# Design review: a nanobody against a Paenibacillus HPt domain

The target is an HPt (histidine phosphotransfer) domain-containing protein from Paenibacillus, possibly one domain of a longer chain. The site is a largely helical surface that mixes hydrophobic side chains with charged ones. The binder is a 119-residue nanobody, numbered sequentially rather than by an antibody scheme. All structures and binding effects here are computed, not measured, and may be mistaken.

Target sequence: MSMSQADKEKRMKEIVAKTKRLFLQDADRRAAELNERIASWRSRLPGHDAETANGLGDGLYRFAHTLKGVALTVGCDRLHRLSEAADSYSIQHLDAWTEDSLLQMISYIEELFTGLRGELQAEGLI

Starting nanobody: QVQLQESGGGLVQAGGSLRLSCAASGTIFSDGYTGWYRQAPGKQREWVAGILPDGRTNYADFVKGRFTISRDNAKNTVFLQMNSLKPEDTAVYYCNRRDFSEDPPNDPWGKGTQVTVSS

Modelled complex:
């Protein structure tokens, strides 16, 4: 049986809403993992664990860059702006993270985490 | 099991065009977000374009106006039309139906398709 135009529109809205919720939930899980890594890195300051610092900087970059690409598309404008700021900063520091630049990146990322919590609350996911 | 296969890359002169394809099995493109990504040697993988189930699209600033993402639901295939190519577009291009995972062991990327733009 063919679906009416109204039925097709309703189904599509449901799929798009699900896509947004999955995006936010996935971002939340990644944010929790990154928060643990940030806390671990902070507890070793002044840091001399170059392996951990470089790995953390790359992880923070990938998080921001991916969110930048997806957030605007799914209609999360504030997340897009916050992720764009973090992405732009991180690009200047790839392969050359210092304690100071990483602390600044973490500041951008923590603002992004706050924005993410706001979106999760708005969707009733927390 | 989801499998994605990119194709359509190649060597092209600056100013030229290419059309990339991403065919899928084990998932339906119209049920979720699909993204195109690229990775040049020695650089991090970066987002290029995305398409929502309802057909809304968005693009990275560095490709806006030159690239177009589209989807053929009957063929379960997503495309990236790349026009006005520049040498800096040289990269391996990947599609990904799980657009939020960057953890290679749990959400692997395919082999991608090489795009090389000569000056």
């Amino acid at each position: 049986m063919s679906m009416s135009q109204a039925d097709k529109e309703k189904r599509m809205k449901e799929i798009v809403a699900k896509t947004k919720r999955l995006f936010l939930q996935d971002a939340d899980r990644r944010a929790a993992e990154l928060n643990e890594r940030i806390a671990s890195w902070r507890s070793r300051l002044p840091g001399h664990d170059a392996e951990t610092a470089n790995g953390l900087g790359d992880g923070l970059y990938r998080f921001a860059h991916t969110l930048k690409g997806v957030a605007l598309t799914v209609g999360c404008d504030r997340l897009h702006r916050l992720s764009e700021a973090a992405d732009s900063y991180s690009i200047q520091h790839l392969d050359a993270w210092t304690e100071d630049s990483l602390l600044q990146m973490i500041s951008y990322i923590e603002e992004l985490f706050t924005g993410l919590r706001g979106e999760l609350q708005a969707e009733g996911l927390i | 099991q989801v499998q994605l296969q990119e194709s359509g890359g190649g060597l092209v002169q600056a100013g030229g065009s290419l059309r990339l394809s991403c065919a899928a099995s084990g998932t339906i493109f119209s049920d979720g977000y699909t993204g195109w990504y690229r990775q040049a040697p020695g650089k991090q993988r970066e987002w290029v374009a995305g398409i929502l189930p309802d057909g809304r699209t968005n693009y990275a600033d560095f490709v806006k106006g030159r690239f177009t993402i589209s989807r053929d639901n009957a063929k379960n295939t997503v495309f990236l039309q790349m026009n006005s190519l520049k040498p800096e577009d040289t990269a391996v291009y990947y599609c990904n139906r799980r657009d939020f995972s960057e953890d290679p062991p749990n959400d692997p990327w395919g082999k991608g398709t090489q795009v090389t733009v000569s000056s």

At the start, binder Y33 and L52 cover target V70, T73 and V74, while P53 and D54 meet target M12, I15 and V16. In CDR3, F100 lies against target L22, F23, D26 and V70, and E102 forms a salt bridge with target R62. Each mutant is built on the incumbent, the best design so far, and compared with it.

## 1. D54Q + F100Y

For D54Q + F100Y, predicted binding moves sharply downward. The edits lengthen the CDR2 side chain against target M12 and V16 and add a hydroxyl to the CDR3 ring beside target F23. The mutant has no reliable pose, so neither edit can be singled out, and the starting design stays.

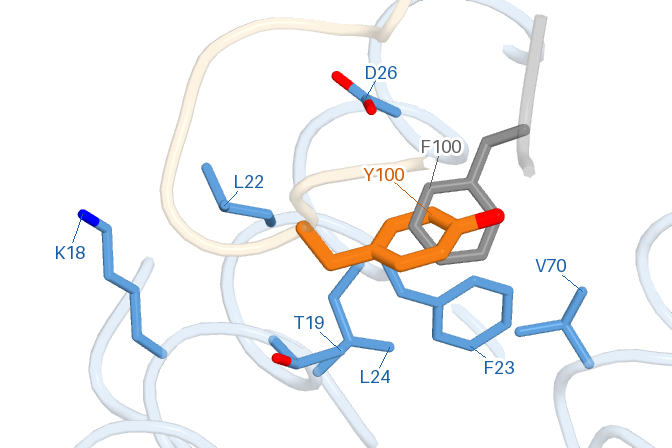
F100Y near target L22, F23 and D26, overlaid on the incumbent's pose, with the old side chain gray, the new one orange and target residues blue. Here and below, any dashes link polar atoms that lie close in one sampled model; a bond that most other predictions lack is treated as absent in the text.

## 2. D99N + F100Y

According to the model, D99N + F100Y likely leaves binding about the same. Binder position 99 makes no lasting contact in either form. Y100 rests on target T19 and L22, giving up F23, D26 and V70, and framework Q44 leaves target Y61. Neither edit is kept. Tyrosine's tolerance here points to D54Q as the likelier problem in mutant 1.

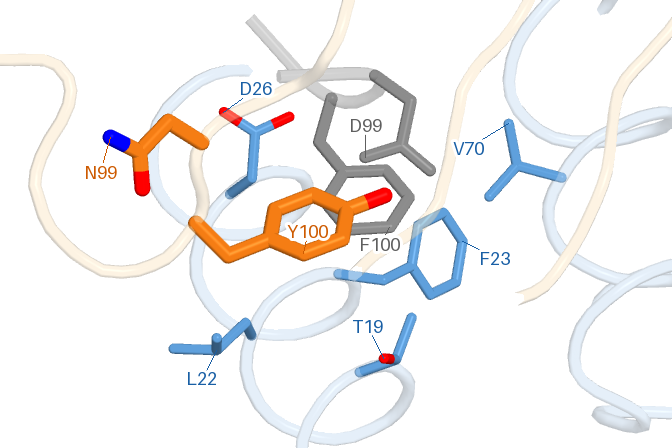
F100Y and D99N near target T19, L22 and F23, with the old binder overlaid on the new pose.

## 3. N58I + P105S

The binder with N58I + P105S is predicted to roughly match the incumbent. It docks differently, with the hydrophobic I58 against target F23 and T73, whereas N58 meets L72. Binder position 105 has no persistent contact either way. The new arrangement brings no evident advantage and is dropped.

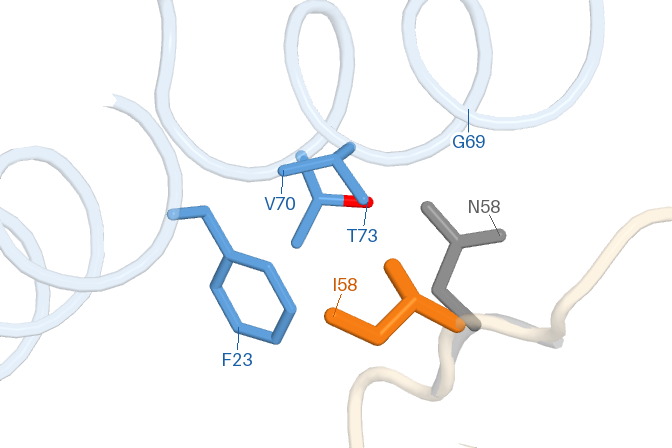
N58I near target F23 and T73, with the old binder overlaid on the new pose.

## 4. D31E

Benchmarked against the incumbent, D31E ranks higher for predicted binding. In CDR1, D31 only grazes target I15 and T19. Glutamate, one carbon longer, forms a salt bridge with target R11 and packs against I15, so reach plausibly helps. Binder F100 also trades target L22 for A27, F63 and T66, which may contribute. D31E is carried forward.

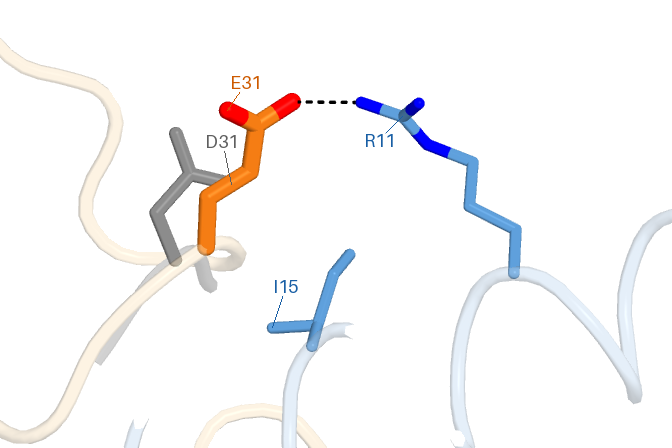
D31E beside target R11 and I15.

## 5. P53T + F100V

For P53T + F100V, expected binding falls steeply. In the incumbent, P53 rests on target I15, and F100 sits among target F23, D26, A27, R30, F63, T66 and L67. The mutant cannot be placed with confidence. Valine may be too small for that pocket, and threonine may loosen CDR2. Both edits are discarded.

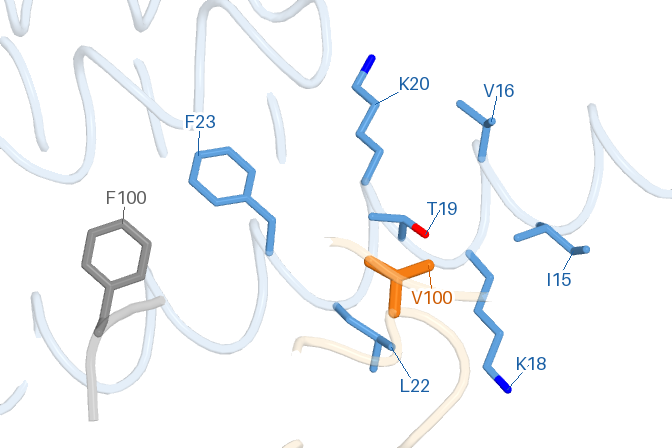
F100V with target T19, L22 and F23, overlaid on the incumbent's pose.

## 6. S30T + G32L

The model suggests that S30T + G32L weakens binding. Both CDR1 positions only brush the target, S30 near M12 and I15, and G32 near I15 and T19. No dependable pose emerges. The added bulk could crowd this helix or distort the loop, and the incumbent stands.

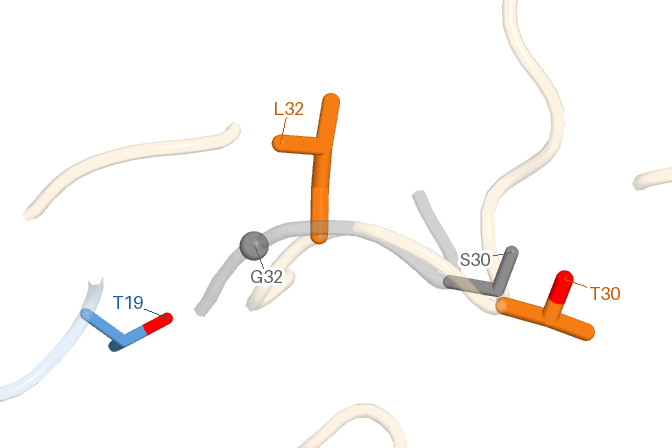
S30T and G32L near target T19.

## 7. L52M + N58R

The binder with L52M + N58R is predicted to outbind the incumbent. M52 keeps leucine's contacts with target T73 and V74 and adds T19. R58 keeps target L72 and adds T73, through packing rather than a salt bridge. Long, flexible side chains seem to cover this patch more fully, though the credit cannot be divided. Both edits are carried forward.

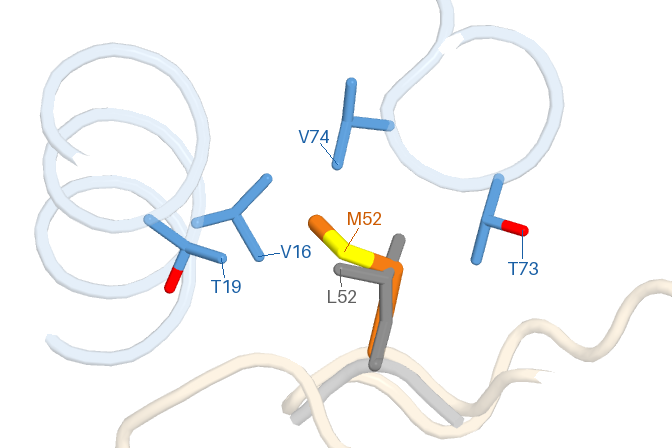
L52M among target V16, T19, T73 and V74.

## 8. I51Y + F100S

Set against the incumbent, I51Y + F100S ranks far lower for predicted binding. Binder I51 has only slight contact with target T73, while F100 fills its pocket and makes a backbone hydrogen bond to target R30. The mutant's pose is unresolved. Serine would leave the pocket largely empty, and tyrosine could disturb the base of CDR2. Neither is kept.

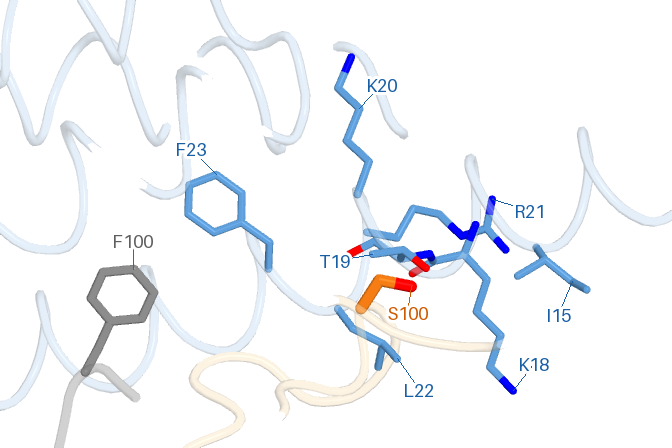
F100S with target T19, L22 and F23, overlaid on the incumbent's pose.

## 9. E31P + Y33M

For E31P + Y33M, the predicted direction of binding is downward. Binder E31 by now only skims target I15 and T19, without its salt bridge. P31 packs on I15, and M33 adds target V74 to tyrosine's V70 and T73. The pose shifts, giving binder R45, W47 and F100 new contacts, but Q44 loses its hydrogen bonds to target D58 and R62. That loss may outweigh the gains, and the incumbent stays.

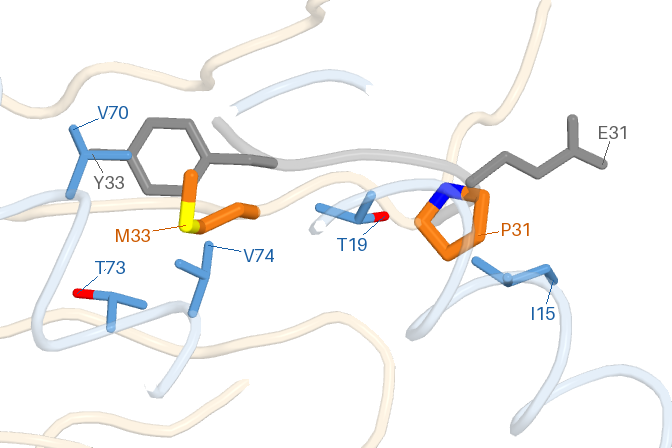
Y33M and E31P with target I15, V70, T73 and V74.

## 10. D54G + D99N

By the model's account, D54G + D99N likely weakens binding greatly. Glycine removes the side chain that lies against target M12 and V16, while the D99 being replaced only grazes target T66. No reliable pose is found, and both edits are dropped. D99N is tolerated in mutant 2, which casts suspicion on D54G, although the background differs.

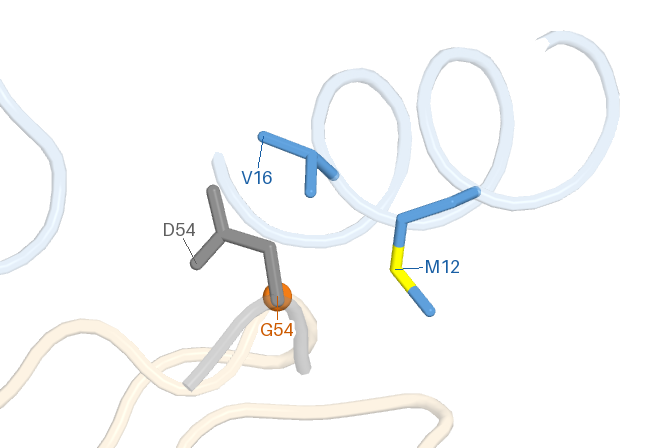
D54G near target M12 and V16, overlaid on the incumbent's pose.

## 11. P53H + F100L

The binder with P53H + F100L is expected to fall far short of the incumbent. It gives up proline's packing on target I15 and T19 and the aromatic ring beside target F23 and F63, and has no trustworthy pose. As in mutant 5, both positions change together, so either could be responsible. The incumbent remains.

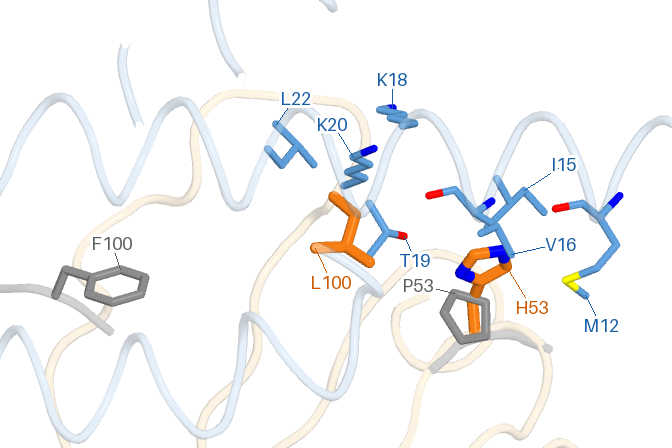
F100L and P53H with target I15, T19 and L22, overlaid on the incumbent's pose.

## 12. S30G + D54N

Compared with the incumbent, S30G + D54N ranks lower for predicted binding. G30 brushes target I15 as serine does, and N54 retains target M12 and V16. Binder R56 even gains hydrogen bonds to the backbone of target L72 and T73. These contacts do not explain the decline, and the edits are not kept.

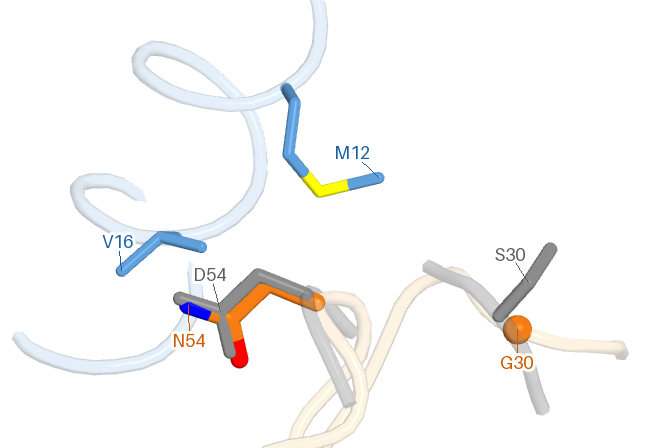
D54N and S30G near target M12 and V16.

## 13. N106S

For N106S, computed binding drops sharply. Binder N106, in CDR3, has no sustained contact with the target, yet the mutant cannot be docked with confidence. Lost contacts offer no explanation, but asparagine may support the loop's shape. N106 stays.

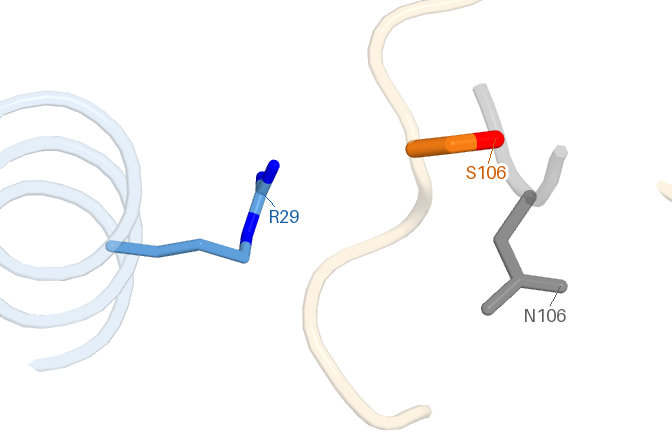
N106S with target R29, overlaid on the incumbent's pose.

## 14. G50Q + S101N

The model indicates that G50Q + S101N greatly diminishes binding. Binder G50 lightly touches target T73, and S101 does the same at target E33. The mutant has no settled pose. Glutamine may not fit where glycine lets the helix approach, though S101N could also matter. Both are dropped.

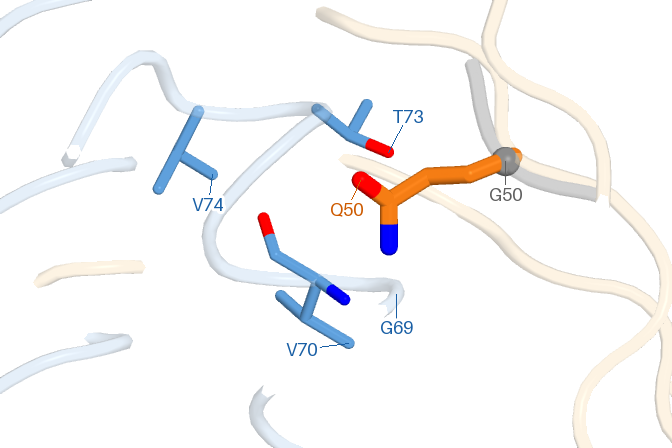
G50Q near target G69, V70 and T73, overlaid on the incumbent's pose.

## 15. R56N + D99G

The binder with R56N + D99G is predicted to outbind the incumbent by a wide margin. R56 only skims target V16 and T73, whereas the shorter N56 hydrogen-bonds to the T73 backbone. G99 turns aspartate's faint contact with target T66 into a hydrogen bond from its own backbone, perhaps because glycine lets the loop draw closer. Binder F100 stops packing on target R30. Both edits are carried forward, with their separate shares unknown.

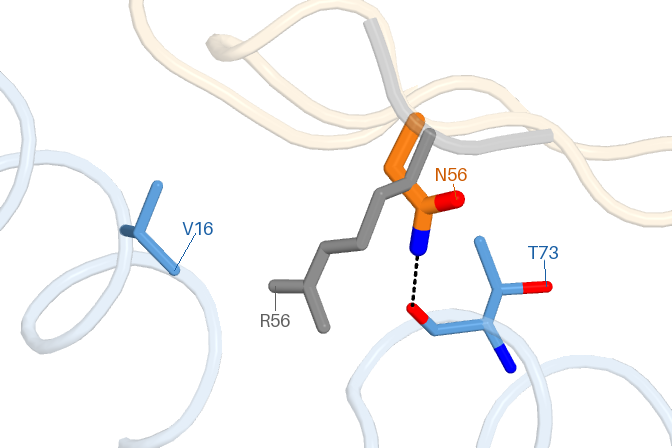
R56N beside target V16 and T73.

## 16. E102Y

Benchmarked against the incumbent, E102Y ranks far lower for predicted binding. Binder E102 no longer has its starting salt bridge and only grazes target R30. The mutant yields no credible pose. A bulky, neutral ring may suit this arginine-rich edge less well than a carboxylate, or may reshape CDR3. E102 stays.

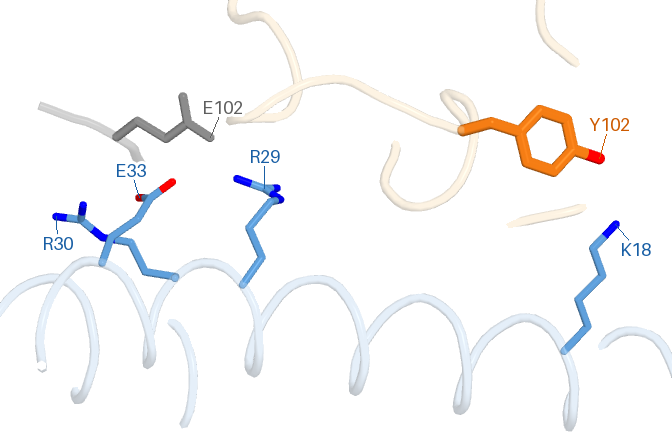
E102Y near target R29, R30 and E33, overlaid on the incumbent's pose.

## The resulting design

The best design overall is mutant 15, which carries D31E + L52M + R56N + N58R + D99G. Its predicted binding is far better than the start's, and its interface is modelled with confidence.

Final nanobody: QVQLQESGGGLVQAGGSLRLSCAASGTIFSEGYTGWYRQAPGKQREWVAGIMPDGNTRYADFVKGRFTISRDNAKNTVFLQMNSLKPEDTAVYYCNRRGFSEDPPNDPWGKGTQVTVSS

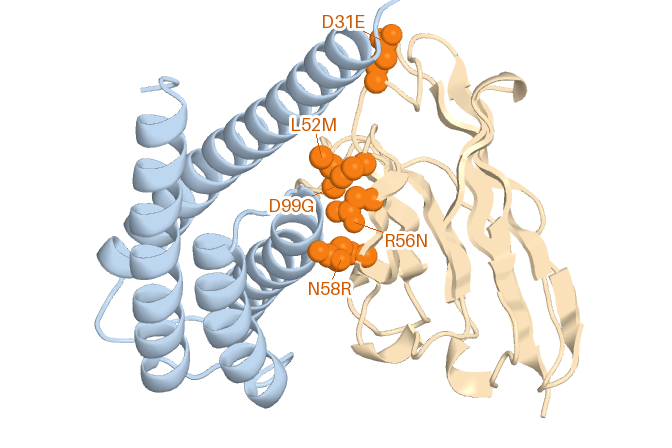
The final complex, with the target pale blue, the binder pale orange and the side chains that differ from the start as orange spheres.

## What this target wants

The predictions favor an aromatic ring at binder position 100, set among target F23, A27, F63, T66 and L67. Tyrosine is tolerated in one early mutant, while smaller residues appear only in paired edits that fare badly. Around target L72, T73 and V74, the models favor broad packing from binder Y33, M52 and R58. Binder P53 and D54 cover target M12, I15, V16 and T19, and nearby position 31 does better with glutamate than aspartate.

Polar contacts complete the modelled interface. Compact N56 and flexible G99 hydrogen-bond to target T73 and T66. Binder R98 pairs with target D26, though it lies close to the like-charged R29. The framework takes part too, with Q44 bonding to target D58 and R62, and the W47 backbone to target H65.

The predictions argue against shrinking F100, replacing P53 or D54, and adding bulk at G32, G50 or I51, although all of that evidence comes from paired edits. The cleanest warnings are E102Y and N106S, each very costly in the model on its own: a CDR3 residue with little or no target contact is not necessarily free to change.